# Shaping a helical minibinder for a fish PH domain protein

The target is a PH domain-containing protein from Euteleosteomorpha, a large group of bony fishes, and the sequence here may be just one domain of it. The site lies mainly along a long helix near the C-terminus, where hydrophobic side chains are interspersed with charged and polar ones.

Target sequence: MKLNERSVAHYATCDSPPDKTGFLFKKGERNTAYHRRWFVLKGNMLFYFEDRDSREPIGVIVLEGCTVELCDSVEEFAFAIKFDCAKSRVYKLVAESQASMESWVKALSRASFDYMRLVVKELERQLEEIQEAAGGRWRWAAGKAQTIPA

Starting minibinder, 92 residues: SRRREEIERRMERVQERIGRLIAHVAELAERARRLLAEARAIIARIGADGEAERRRLEELFAQLREIIAQLRELARQFEARLRELRELQRQQ

Co-folded model of the target and the binder:
Amino acid sequence: MKLNERSVAHYATCDSPPDKTGFLFKKGERNTAYHRRWFVLKGNMLFYFEDRDSREPIGVIVLEGCTVELCDSVEEFAFAIKFDCAKSRVYKLVAESQASMESWVKALSRASFDYMRLVVKELERQLEEIQEAAGGRWRWAAGKAQTIPA
Amino acid sequence: SRRREEIERRMERVQERIGRLIAHVAELAERARRLLAEARAIIARIGADGEAERRRLEELFAQLREIIAQLRELARQFEARLRELRELQRQQ
Repeated sequence: MKLNERSVAHYATCDSPPDKTGFLFKKGERNTAYHRRWFVLKGNMLFYFEDRDSREPIGVIVLEGCTVELCDSVEEFAFAIKFDCAKSRVYKLVAESQASMESWVKALSRASFDYMRLVVKELERQLEEIQEAAGGRWRWAAGKAQTIPA
Repeated sequence: SRRREEIERRMERVQERIGRLIAHVAELAERARRLLAEARAIIARIGADGEAERRRLEELFAQLREIIAQLRELARQFEARLRELRELQRQQ
């Protein structure tokens, strides 16, 4: 599902509590200067806003198929979110302190793991669902299927 | 100090392993999604005497179970690497 639709903006600002918030410096989309942004982590979605009071996010980084790595760069407290897909997107971020950097790296890595667990559970649910559907079509003689009326 | 530098190098290696685990999970999850889509297509068109389709579907279910088992193992390895990373961070 593509992001940056109205539903994503609504999720970013709704009442559900965020897992982590704070200011980070982010390079612009064309690797320009760093800009200070307000970041909001909700589940596996990392939203960023122009400032704390902004009503709509500038964008969102979906933590799917990514790693969080410390940067060996000139900037102190730098880290990156790297995606291992064919597009190979990289988001470069700078925290305001060592403690902030470590906290964000941990939280973002955990969010990617929590997403991984969700993916496994959803795949299991889907497999069970189709196995039951297939069984219902092929094992009619074996016994009675309990069908819930619509 | 040299001890701090060694901890940092260890953390970098753990983070690299975490990255490879995430990439492997994404690859397997995408493959599983494709197999699920194929299975649904077979179920949607299966006729009364679909023995070949039934056999194919059972093969897909076996492959899906194996992929899911692998994903569970990768999730356990990921959790272990996260605990290792947290411990290394505490040592700094």

The binder lays two helices against the target, mostly along the stretch from Phe113 to Trp138. Each candidate makes one substitution in the current lead, the best design so far, and is compared with it. All structures and outcomes come from computation, not from experiment.

## Around the far end of the target helix

The first candidate is Leu64→Ala, in the binder's second helix, where the leucine rests against target Leu127. I'd call it neutral for predicted binding, and it is not kept. Alanine only grazes Leu127, while binder Leu36 moves from target Gln126 to Leu127, and binder Gln15 and Ile18 pick up target Glu69 and Thr67. These adjustments may offset the lost packing.

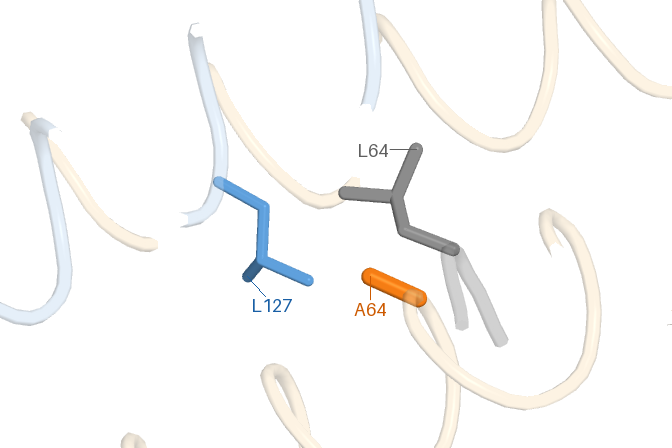
Leu64→Ala beside target Leu127, with the old side chain in gray, the new one in orange and target residues in blue. Each close-up shows one of several predicted models, with close polar atoms joined by dashes; the discussion ignores those that don't recur across predictions.

Binder Leu57, earlier in the same helix, leans on target Trp138. Flagging Leu57→Phe: it is predicted to bind far more loosely than the current lead. No reliable bound arrangement emerges, so any explanation is tentative, but the rigid ring may be too bulky to fit beside the tryptophan.

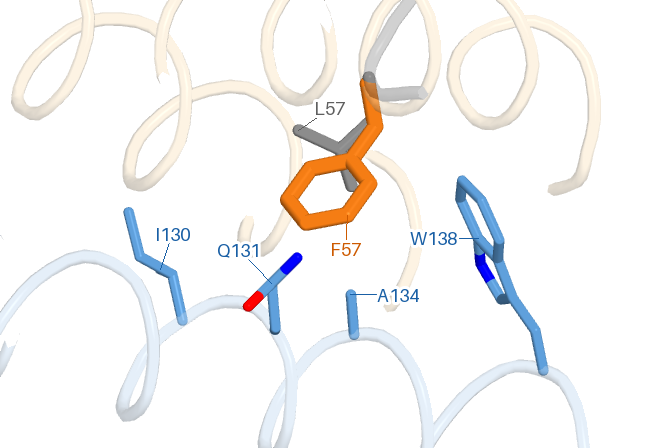
Leu57→Phe, overlaid on the earlier design's pose, with target Ile130, Gln131, Ala134 and Trp138.

Binder Arg54 also lies against target Trp138. As a result of Arg54→Val, predicted affinity decreases, and the binder's placement becomes uncertain. Arginine can stretch its long chain and flat, charged tip across an aromatic ring. Valine probably lacks that reach, and it is also less comfortable in a helix.

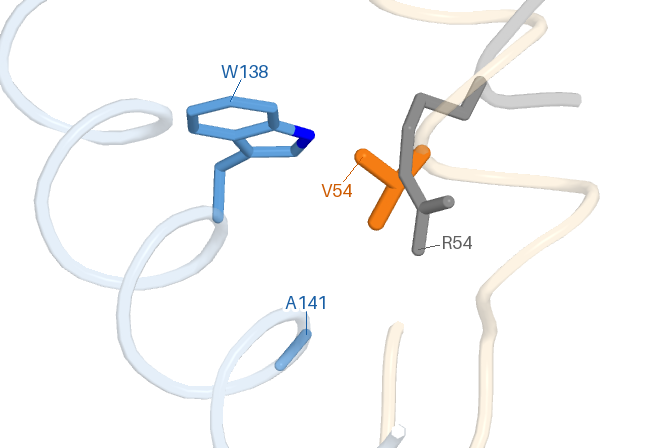
Arg54→Val with target Trp138 and Ala141.

On the binder's first helix, Leu36 nestles against target Gln126 and Ile130. I'd call Leu36→Asp a heavy loser for predicted binding. The modelled complex has no dependable geometry. A likely cause is that aspartate removes hydrophobic surface and puts a charge beside Ile130, where shedding water would be costly.

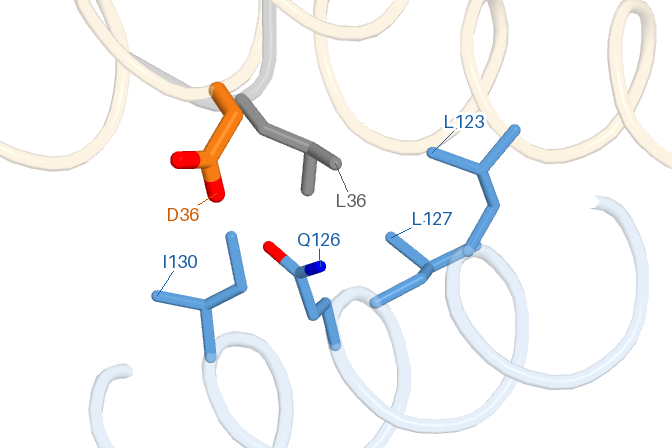
Leu36→Asp, overlaid on the earlier design's pose, with target Leu123, Gln126, Leu127 and Ile130.

One turn along, binder Ala39 also meets target Ile130. Flagging Ala39→Met: expected binding is much weaker than the current lead's. The binder cannot be placed with confidence. If a methyl group already reaches the target here, there may be no room for methionine.

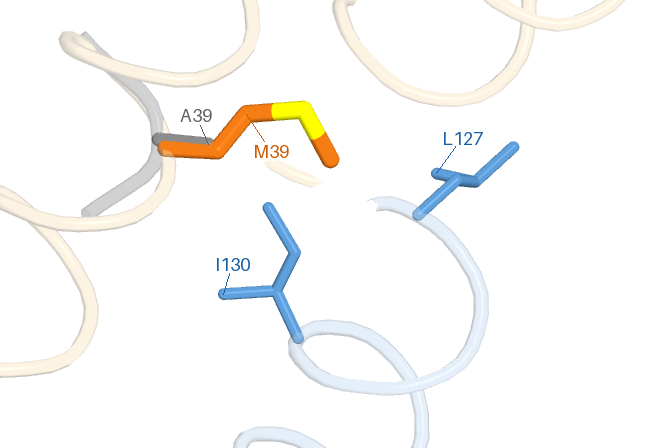
Ala39→Met, overlaid on the earlier design's pose, with target Leu127 and Ile130.

## The contact face and its margins

Binder Glu53 sits at the rim, just brushing target Trp138. With Glu53→Arg, computed affinity falls. The prediction offers no trustworthy pose, and so slight an original contact does not explain the loss. One possibility is that reversing the charge is unfavorable in a region that already holds binder Arg54 and target Arg137.

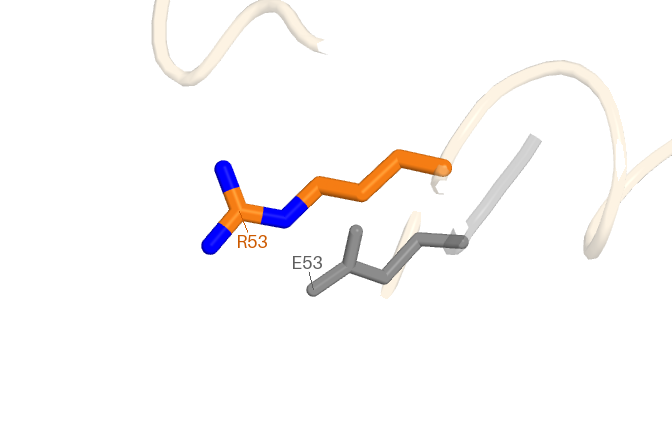
Glu53→Arg, with no target residue close enough to be drawn.

Leu74, in the binder's second helix, makes no consistent contact with the target. I'd call Leu74→Glu a draw for modelled binding, so leucine stays. The glutamate skims target Met116, and its charge can probably remain in water.

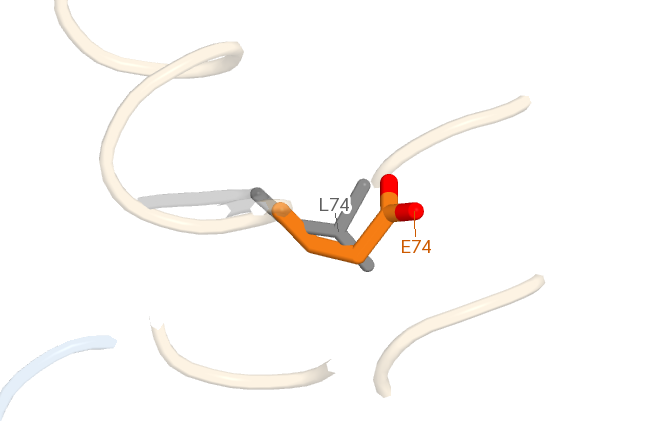
Leu74→Glu, with no target residue within drawing distance.

The next candidate returns to binder Leu57 and its contact with target Trp138. Flagging Leu57→Ala: predicted binding is probably indistinguishable from that of the current lead, which is retained. Alanine still sits against Trp138. Together with the phenylalanine result, this suggests that the position can spare bulk much more easily than it can accept more.

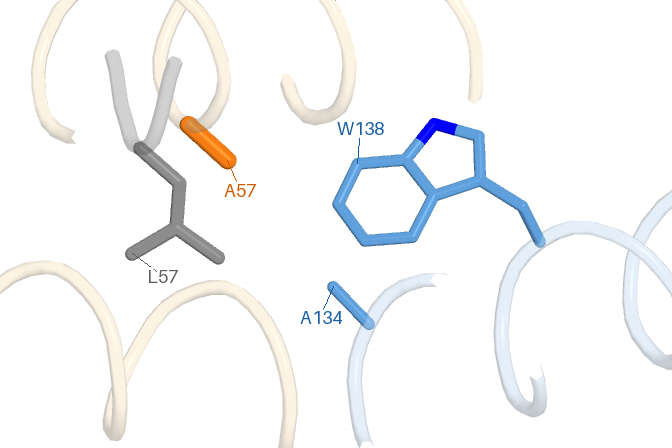
Leu57→Ala with target Ala134 and Trp138.

Binder Ala39, the neighbor of target Ile130, also gets another substitution. As a result of Ala39→Asp, predicted affinity drops steeply, and no convincing complex forms in the model. Aspartate is shorter than methionine but brings a charge to a hydrophobic contact. Both results fit a spot that prefers something small and nonpolar.

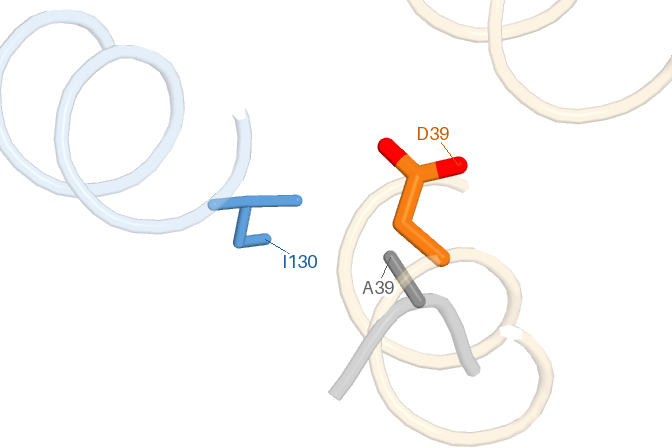
Ala39→Asp with target Ile130.

Near the binder's N-terminus, Glu5 has no lasting contact with the target. I'd call Glu5→Arg neutral for predicted binding, and the starting design remains the current lead. Arginine finds no partner either, which probably explains the tolerance. A distant backbone hydrogen bond between binder Ile43 and target Arg137 disappears at no apparent cost.

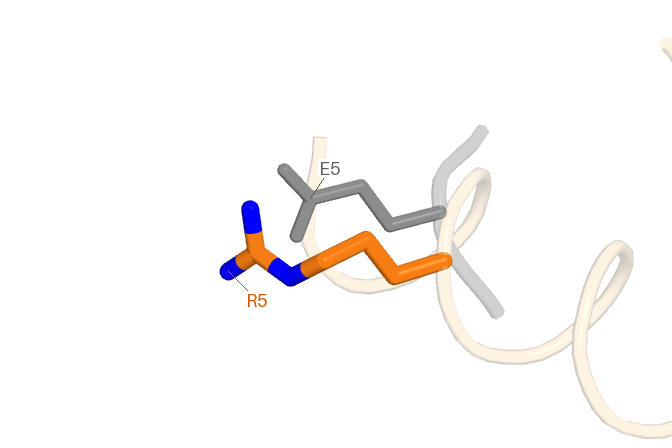
Glu5→Arg, with no target residue near enough to show.

## The patch around target Met116 and Val120

Ala75, in the binder's second helix, makes only glancing contact with target Phe113 and Met116. Flagging Ala75→Leu: it is predicted to bind far more tightly, and it becomes the current lead.

Leucine settles against target Phe113, Met116, Arg117 and Val120, apparently filling a largely hydrophobic hollow that alanine leaves open. The whole binder also shifts. Its Glu12 now meets target His10, and its Gln15 meets target Tyr11 and Met45, while its Ile22 leaves target Gly65 and its Ile68 leaves target Leu123. The benefit may come from both the local packing and the new seating.

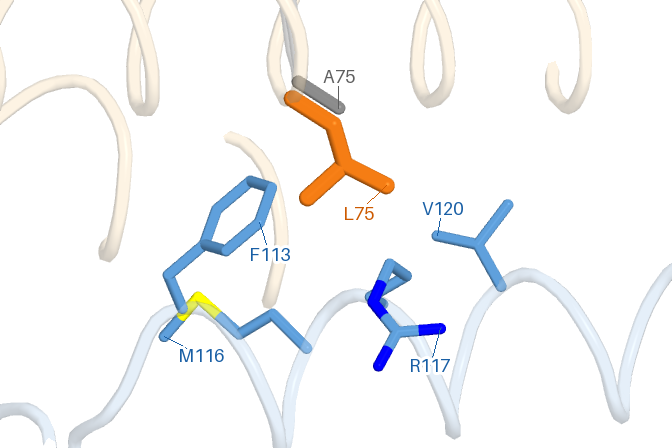
Ala75→Leu, with the old binder overlaid on the new pose, beside target Phe113, Met116, Arg117 and Val120.

One turn from Leu75, binder Leu71 presses on target Val120. With Leu71→Ile, modelled affinity decreases sharply, so leucine stays. Isoleucine still reaches Val120, but the binder moves, and its Glu12 and Gln15 give up target His10, Tyr11 and Met45. New contacts with target Thr67, Ser109 and Leu123 do not appear to compensate. The side chains are the same size, so shape is the likely issue: isoleucine branches closer to the backbone and may change how the helices nest.

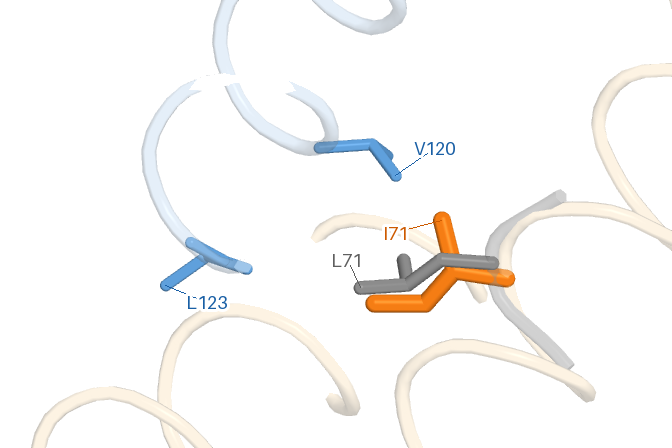
Leu71→Ile, with the old binder overlaid on the new pose, beside target Val120 and Leu123.

Across on the first helix, binder Ala26 has no regular partner on the target. I'd call Ala26→His a winner for predicted binding, and it joins Leu75 in the current lead. Histidine lightly touches target Arg110 and Met116, and binder Ile68 regains target Leu123. Meanwhile, binder Ile46 loses a backbone hydrogen bond to target Arg137 and its contact with Trp138. The ring may help cover the edge of the patch, though these contacts do not clearly explain the gain.

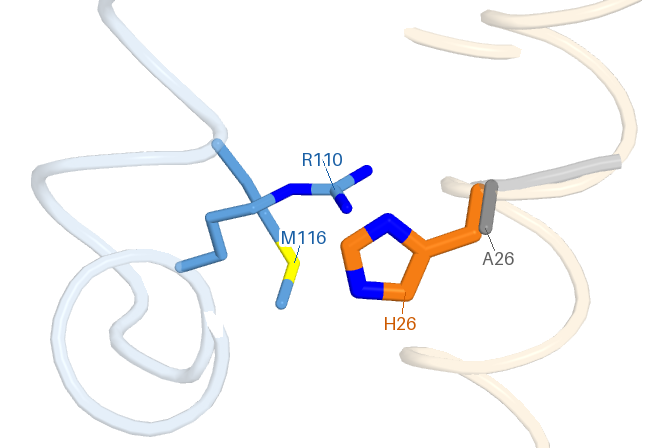
Ala26→His with target Arg110 and Met116.

## Along the binder's first helix

Binder Arg4 lies near the start of the chain, without a stable target contact. Flagging Arg4→Gln: expected binding is about level with the current lead, and the substitution is not carried forward. Glutamine does not engage the target either, so the charge here probably matters little.

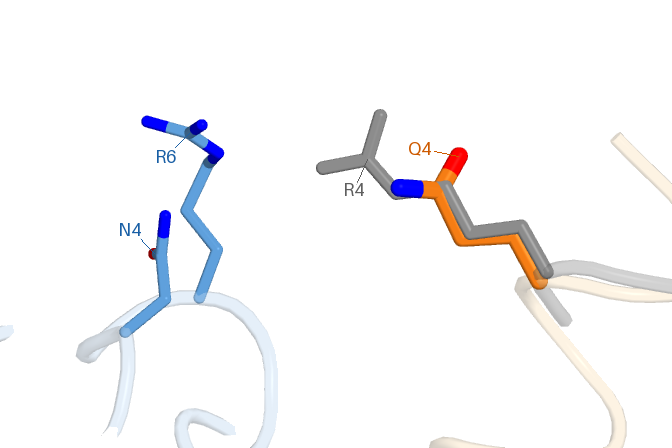
Binder Arg4→Gln with target Asn4 and Arg6.

Binder Ala32 tucks against target Leu123. As a result of Ala32→Trp, predicted affinity decreases greatly, and alanine stays. Tryptophan keeps Leu123, adds target Leu127 and hydrogen-bonds to target Gln126, but the binder is displaced. It gains contacts with target Gly65, Glu69 and Ile130, while its Glu8, Glu12 and Gln15 lose target Ser7, His10 and Tyr11. The large ring plausibly acts as a wedge, making local contacts at the expense of the overall fit.

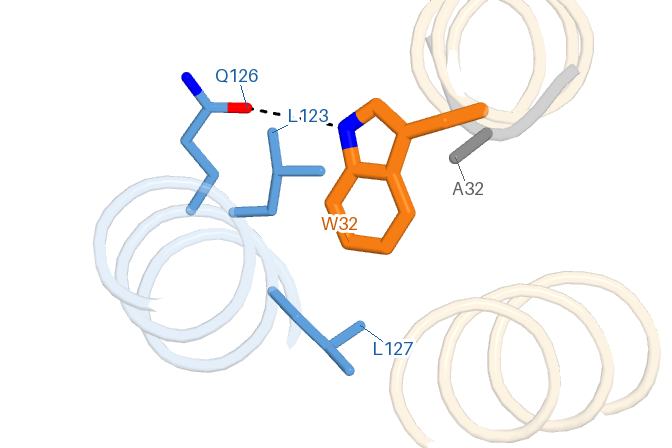
Ala32→Trp, with the old binder overlaid on the new pose, beside target Leu123, Gln126 and Leu127.

## The whole interface

The best design overall carries Ala26→His and Ala75→Leu. It is predicted to bind far better than the starting design, and its interface is modelled with confidence.

Final sequence: SRRREEIERRMERVQERIGRLIAHVHELAERARRLLAEARAIIARIGADGEAERRRLEELFAQLREIIAQLRELLRQFEARLRELRELQRQQ

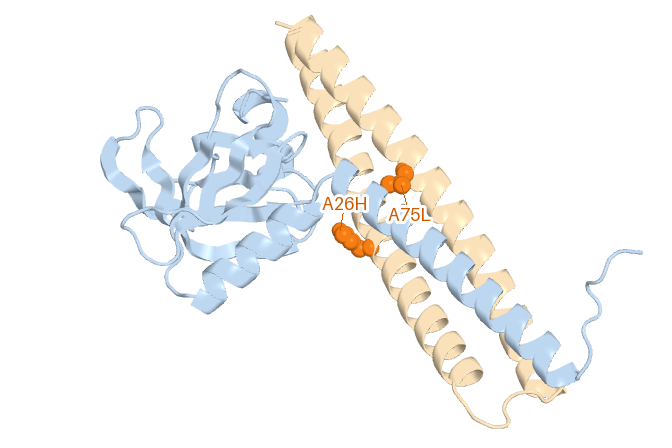
The final complex, with the target in pale blue, the binder in pale orange, and the substituted His26 and Leu75 side chains as orange spheres.

The predictions favor a binder that follows the hydrophobic stripe of the target helix with closely fitted side chains. Binder Leu75 fills the patch formed by target Phe113, Met116 and Val120, flanked by binder Phe78 and Leu71, where leucine is strongly preferred to isoleucine. Histidine is favored over alanine at binder position 26. Farther along, the binder does best with small residues at 32 and 39, hydrophobic leucine at 36, and the long Arg54 against target Trp138, with Glu53 retained beside it.

Other contacts appear in the model but go untested. Binder Phe61 and Ile68 cover target Leu127, binder Arg72 and Asp49 form salt bridges with target Glu124 and Arg137, and binder Glu12 and Gln15 reach target His10 and Tyr11.

Alanine is tolerated at binder position 57 or 64, as are the charge changes tried at 4, 5 and 74. The predictions argue against extra bulk at 32, 39 or 57, aspartate at 36 or 39, and substitutions that draw the binder's first helix away from the target's N-terminal helix.